The target is the molybdopterin synthase sulfur carrier subunit from Planctomycetia.

Target sequence: MTDSQSTIEVAMFAAAKALAGSDSLTIELSAGATAGEVLVQLGERCPELQGLLPACRLAVDLQYVAADHLISPGAQLALIPPVSGG

Starting nanobody, numbered sequentially along the chain: DVQLVESGGGLVQPGGSLRLSCVASGFKFRFFIMGWVRQAPGKGLEWVSDIDFFGNTYYADSVKGRFAISRDNAKNTLYLQMNRLKPEDTAVYYCARHSGVGFPGTLDDIDIAGQGTQVTVSS

The predicted pose of the binder on its target:
Amino acid sequence: MTDSQSTIEVAMFAAAKALAGSDSLTIELSAGATAGEVLVQLGERCPELQGLLPACRLAVDLQYVAADHLISPGAQLALIPPVSGG
Amino acid sequence: DVQLVESGGGLVQPGGSLRLSCVASGFKFRFFIMGWVRQAPGKGLEWVSDIDFFGNTYYADSVKGRFAISRDNAKNTLYLQMNRLKPEDTAVYYCARHSGVGFPGTLDDIDIAGQGTQVTVSS
Repeated sequence: MTDSQSTIEVAMFAAAKALAGSDSLTIELSAGATAGEVLVQLGERCPELQGLLPACRLAVDLQYVAADHLISPGAQLALIPPVSGG
Repeated sequence: DVQLVESGGGLVQPGGSLRLSCVASGFKFRFFIMGWVRQAPGKGLEWVSDIDFFGNTYYADSVKGRFAISRDNAKNTLYLQMNRLKPEDTAVYYCARHSGVGFPGTLDDIDIAGQGTQVTVSS
């Protein structure tokens, strides 16, 4: 019976990469975690991101998702910050 | 099933105060950006205020300094304290949930709103 959290990697781009100091961050997620939970966990893992995160989008398998989207264990996650001027 | 139920509206004189409440159910409230929008008679929707999942607050210029948004994640409840009310604040106020993963300050991301609570500011 899997009762564990899994670790998942979230790719960091642009302003998120600069604030995180890395091109990826690893977070722990429980079964049933959603995209909104990923954002909260990223801010807990890296407090420097907390000011940016509410304006970011999460891409899951190359598609932007809503906050209630369930995260599959093998999903590819990317944090996409807002881009000023295009 | 996702529900947002507003309360606390009423009739108040200019300069008065009201506190709106919105009880949420059917989703994990603490992981969402929540906000208030309003619709005055004969007008479209106007964004009023948002609060994000880290507790940062955002306000339209027309209410800044008079309104205070807050949330109590343990009670799944969103609040709007409205002070120094003006006749132009008369509207139906809707509790709103944002569908995306971070767009405070706009109407574009709202996926669910309550049925609204009427606020009337009149002498």

All structures and outcomes here are computed predictions rather than measurements.

What happens if the binder changes from D to Q at position 52 and G to K at position 102?

Result: The variant ranks worse than the starting design, which remains the parent sequence. There, binder D52 rests against target P54, while binder G102 grazes target P54 and A55. The variant cannot be placed with confidence, perhaps because the longer side chains crowd this patch.

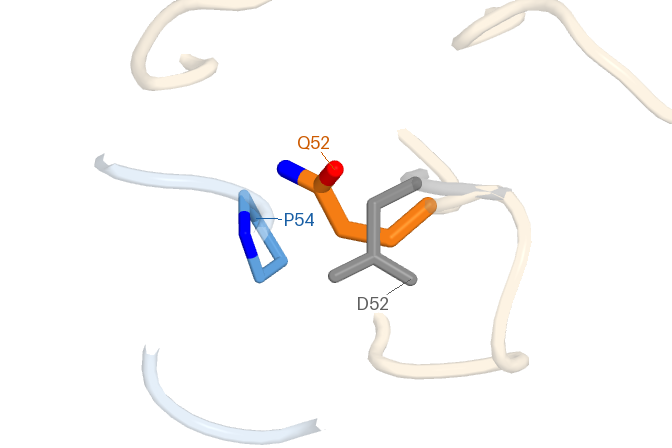
D to Q at binder position 52 is shown with target P54, with the old side chain gray, the new one orange and the target blue. These views use one predicted model apiece and draw its polar contacts as dashes; only those that persist from model to model count as bonds in the text.

What about F to Y at position 54, with G to E at position 102?

Result: The predicted effect is negative. Binder F54 ordinarily nestles among target V40, G43, Q50, L53 and P54. A hydroxyl may suit that largely nonpolar site poorly, but the variant has no reliable pose, and the new glutamate could equally be responsible.

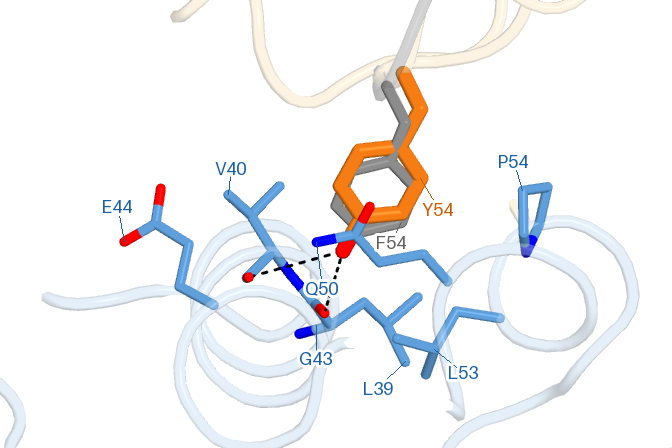
F to Y at binder position 54 is shown with target V40, G43, Q50, L53 and P54.

How does the binder fare with D to W at position 52 and V to W at position 101?

Result: The pair is predicted to destabilize the complex. Bulky rings replace an aspartate lying against target P54 and a valine skimming target R57, V65 and A66. Crowding is plausible, though the new contacts are uncertain.

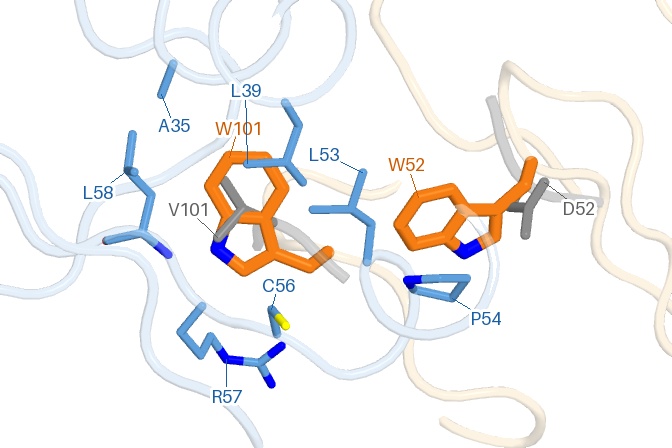
D to W at binder position 52 and V to W at 101 appear with target L39, L53, P54 and R57.

What follows from S to F at position 99 and G to I at position 102?

Result: This variant ranks worse. Binder S99 normally forms a backbone-to-backbone hydrogen bond with target A67. That bond needs no particular side chain, but added bulk or a lost glycine could reshape the loop presenting it. No dependable pose is available to check this.

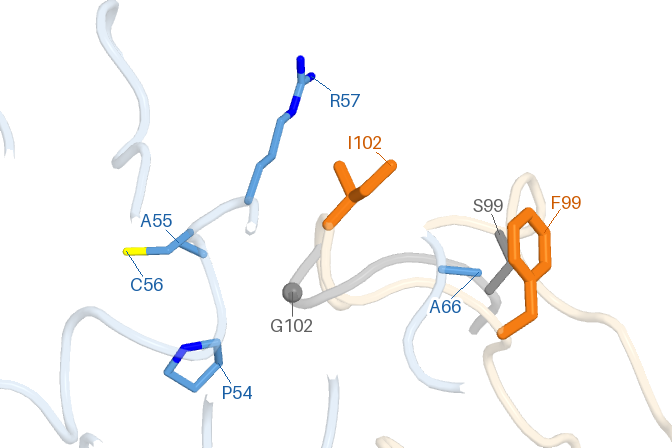
S to F at binder position 99 and G to I at 102 appear with target P54, A55, R57 and A66.

And K to Y at position 28, with Y to I at position 58?

Result: The effect is predicted to be negative. In the parent sequence, binder K28 only brushes target G32, and binder Y58 is just within reach of target P54. These faint contacts do not explain the outcome, and the variant's placement is uncertain.

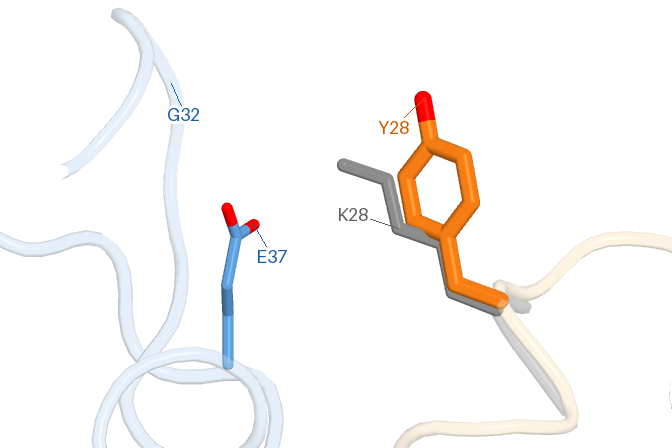
K to Y at binder position 28 is shown with target G32 and E37.

What do F to Y at position 53 and F to P at position 103 do together?

Result: The variant ranks far better and becomes the parent sequence. Binder Y53 keeps the phenylalanine's contacts with target L39 and V40 and also reaches target P54. Binder P103 settles against target A55, which the old side chain scarcely met. Elsewhere, binder N56 gains a hydrogen bond to the backbone of target Q50. Tyrosine may fill its site more fully, and proline may steady the loop, but their contributions cannot be separated here.

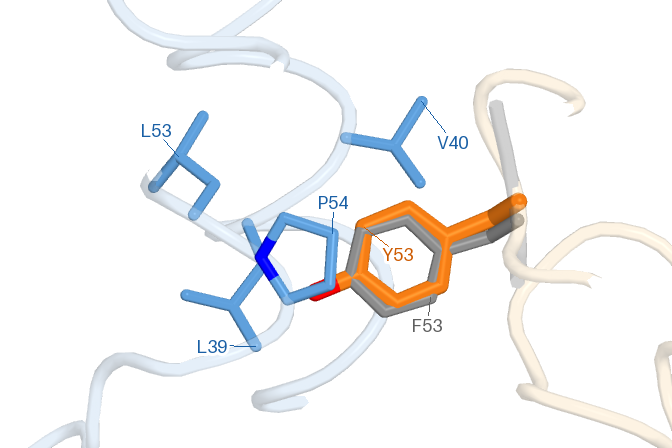
F to Y at binder position 53 is shown with target L39, V40, L53 and P54.

What if the next change is Y to T at position 53?

Result: It is predicted to destabilize the complex greatly. Threonine still meets target V40 but loses target L39 and P54, and the bond from binder N56 to target Q50 disappears. The short side chain seems unable to span the surface that the ring covers.

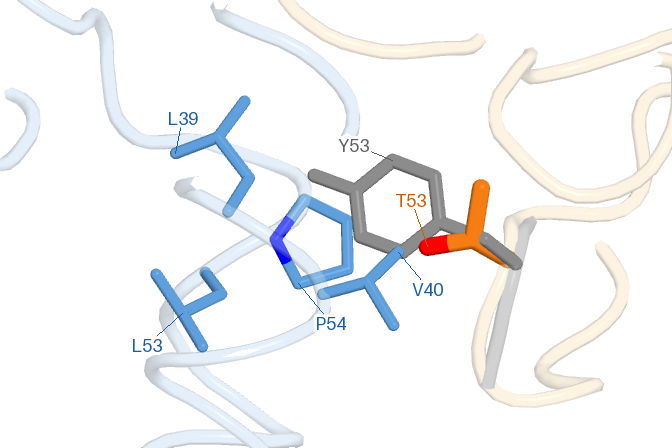
Y to T at binder position 53 appears with target L39, V40, L53 and P54.

How does F to Q at position 54 compare with the parent sequence?

Result: It ranks far worse, with no trustworthy placement. A flexible, polar amide is probably a poor substitute for a phenyl ring against target V40, L53 and P54.

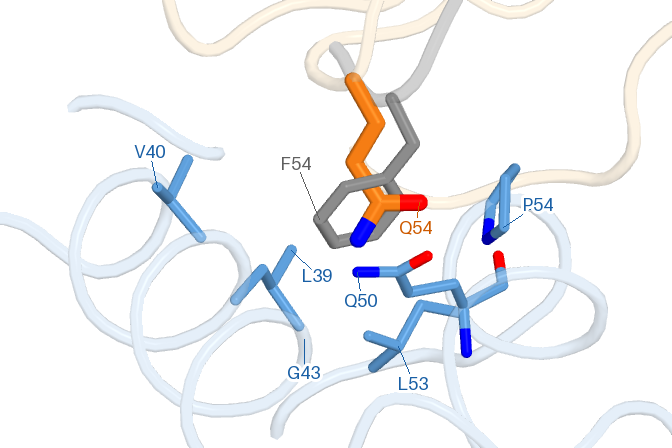
F to Q at binder position 54 appears with target V40, G43, Q50, L53 and P54.

And F to R at position 54?

Result: The predicted effect is strongly negative. Arginine's contacts cannot be assigned reliably, but taking the ring's place would bring a charge against mostly nonpolar target groups, which would offer little compensation for the water it sheds.

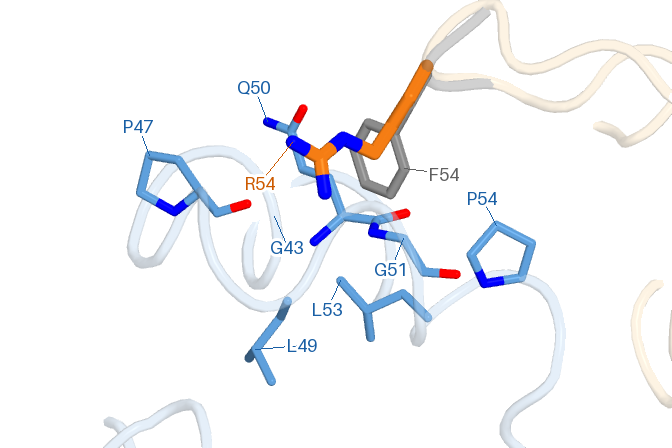
F to R at binder position 54, laid onto the parent's pose, appears with target G43, P47, Q50, L53 and P54.

What comes of I to L at position 33, with F to I at position 54?

Result: The variant ranks far worse. Binder I33 and F54 both lean on target P54 in the parent sequence, whereas the variant's arrangement is unresolved. Both replacements are hydrophobic, suggesting that shape matters at one or both positions.

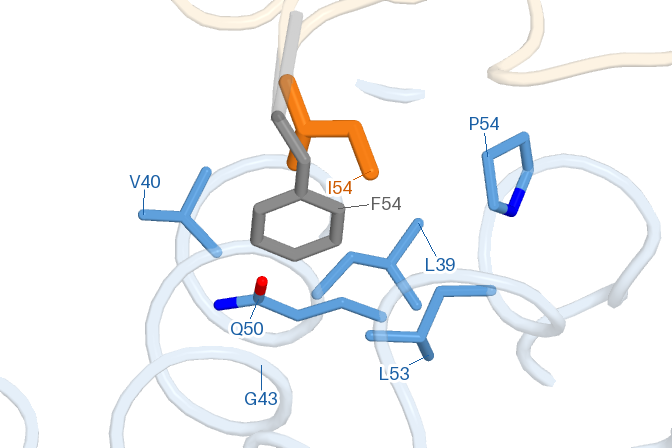
F to I at binder position 54 is drawn with target V40, G43, Q50, L53 and P54.

Where does F to H at position 54 rank?

Result: Far worse than the parent sequence, and without a convincing pose. Histidine is aromatic, but its smaller, more polar ring may cover target V40, L53 and P54 less well.

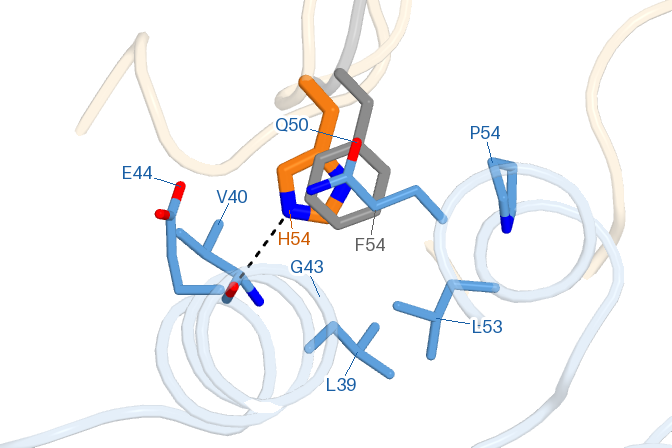
F to H at binder position 54 is drawn with target V40, G43, E44, L53 and P54.

What does Y to L at position 53 do?

Result: A large destabilization of the complex is predicted. Leucine's chemistry should suit target L39, V40 and P54, yet the binder can no longer be positioned confidently. The site may need the reach, flat face or hydroxyl of tyrosine.

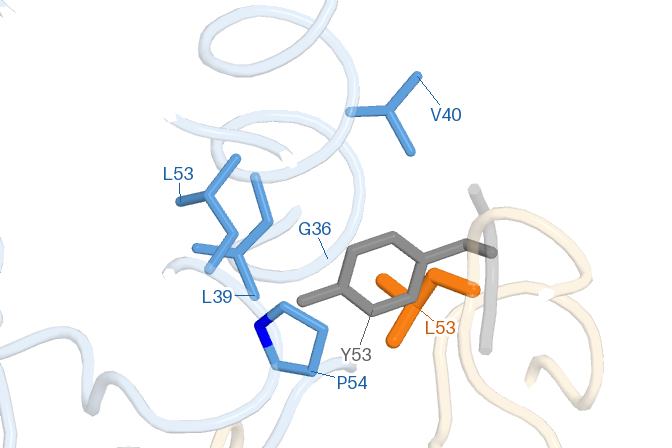
Y to L at binder position 53 is shown with target G36, L39, V40, L53 and P54.

How about F to M at position 54?

Result: The predicted effect is large and negative, and the new contacts are unclear. Methionine is nonpolar and fairly large, so the target surface between V40 and P54 appears to prefer a broad, rigid ring to a flexible chain.

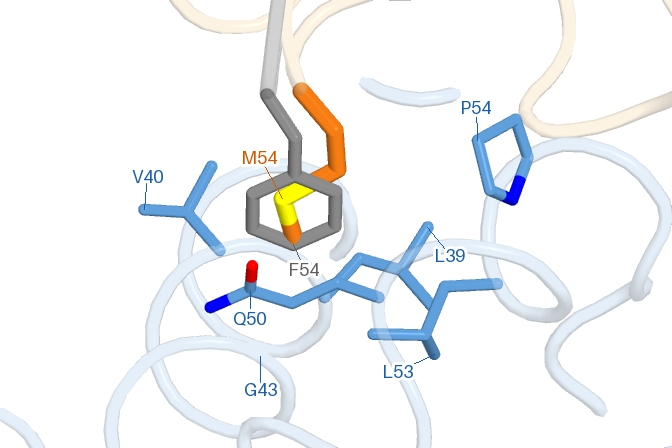
F to M at binder position 54 is shown with target V40, G43, Q50, L53 and P54.

What happens with Y to F at position 53 and V to W at position 101?

Result: This pair ranks far worse and yields no reliable pose. One change removes the hydroxyl from the ring lying on target L39, V40 and P54, while the other greatly enlarges the residue now touching target A66. Either could account for the drop.

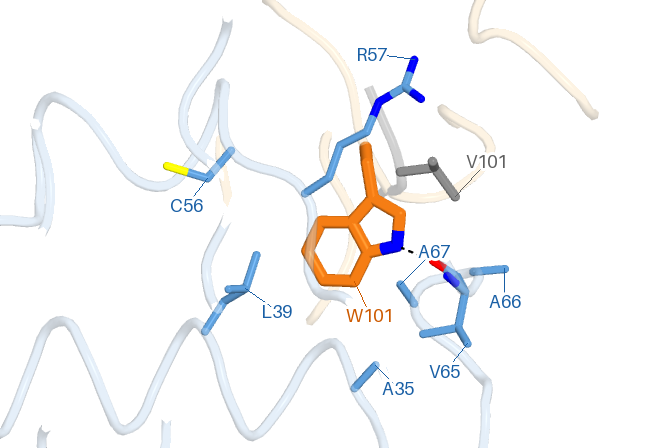
V to W at binder position 101 appears with target C56, R57, V65, A66 and A67.

What about V to L at position 101?

Result: The change is predicted to stabilize the complex and joins the parent sequence. Where valine rests on target A66, leucine extends across target Y64, V65 and A66, probably burying more nonpolar surface. Binder R30 also gains a salt bridge with target E44, so part of the benefit may be indirect.

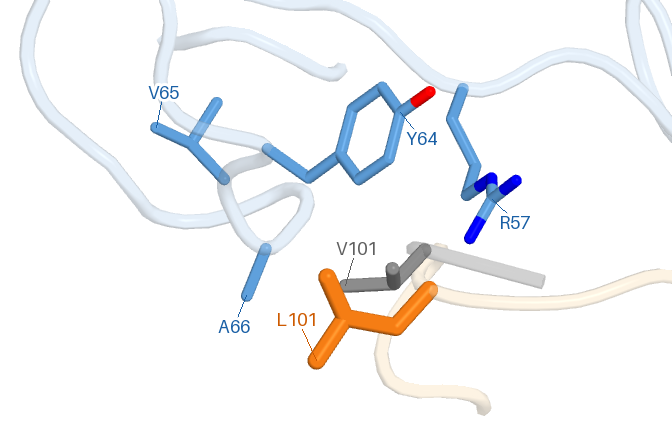
V to L at binder position 101 appears with target R57, Y64, V65 and A66.

How does the complex respond to G to Y at position 100?

Result: It is predicted to be strongly destabilized. Binder G100 lies in light contact with target C56, R57 and V65, and the tyrosine variant has no clear placement. The ring may lack room, or the loop may need backbone angles that favor glycine.

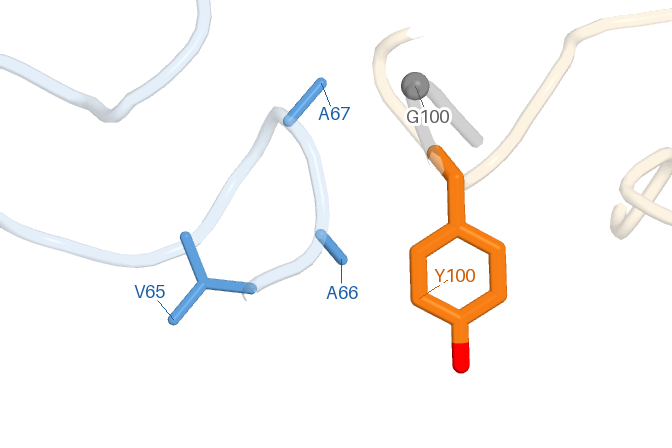
G to Y at binder position 100 is drawn with target V65, A66 and A67.

What is the effect of R to T at position 30?

Result: The variant ranks worse. The salt bridge to target E44 is lost, and threonine merely brushes target V40. Arginine's length and positive charge likely make it the better partner for that glutamate.

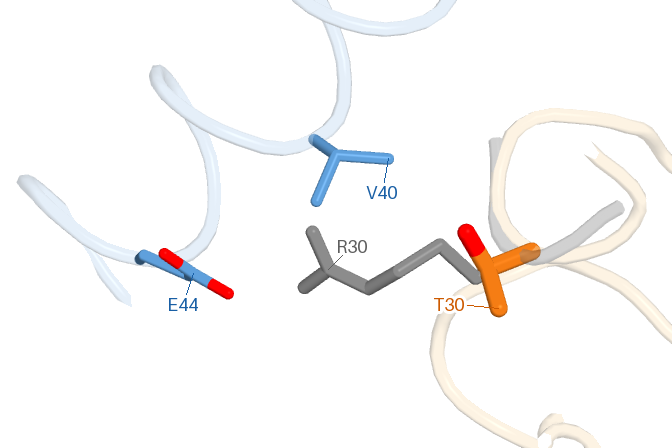
R to T at binder position 30 is drawn with target V40 and E44.

What does P to N at position 104 do?

Result: The predicted effect is strongly negative. Binder P104 sits against target P54, while the asparagine variant's contacts are uncertain. The change removes both a nonpolar ring and a backbone constraint, either of which may matter.

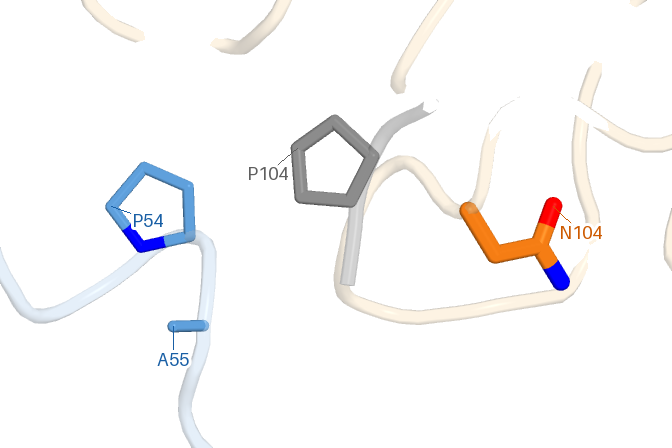
P to N at binder position 104 is shown with target P54 and A55.

The best design overall carries F to Y at position 53, V to L at position 101 and F to P at position 103. It ranks far better than the start, and its interface is predicted with moderate confidence.

Final sequence: DVQLVESGGGLVQPGGSLRLSCVASGFKFRFFIMGWVRQAPGKGLEWVSDIDYFGNTYYADSVKGRFAISRDNAKNTLYLQMNRLKPEDTAVYYCARHSGLGPPGTLDDIDIAGQGTQVTVSS

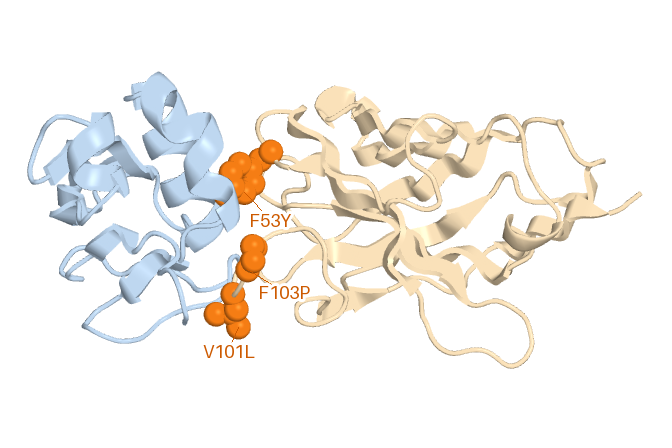
The whole final complex is shown with the target pale blue, the binder pale orange and the side chains that differ from the start as orange spheres.

What, then, does this target want from a binder? The predictions favor aromatic rings against its helical surface. Binder F54 covers target V40, G43, Q50, L53 and P54, and every variant replacing it ranks lower. Binder Y53 spans target L39, V40 and P54 and, in the final model, hydrogen bonds to the backbone of target L53. Binder I33, D52 and P104 also gather around target P54, with binder P103 on neighboring A55.

Along the target's loop, the models favor leucine at binder position 101 against Y64, V65 and A66, glycine at position 100, and a backbone hydrogen bond from binder S99 to target A67. Binder F31 lies on target G36, E37 and V40, and binder F32 on target A67 and D68, though neither ring is varied. Basic side chains meet the target's acids: binder K28, R30 and R97 pair with target E37, E44 and D68, respectively, with only R30 tested alone. Binder D111 sits near the like charge of target D68, a possible repulsion that remains untested.

The predictions argue against polar, charged or flexible replacements at binder position 54, smaller nonaromatic residues at 53, a bulky ring at 100, and giving up the arginine at 30 or the proline at 104.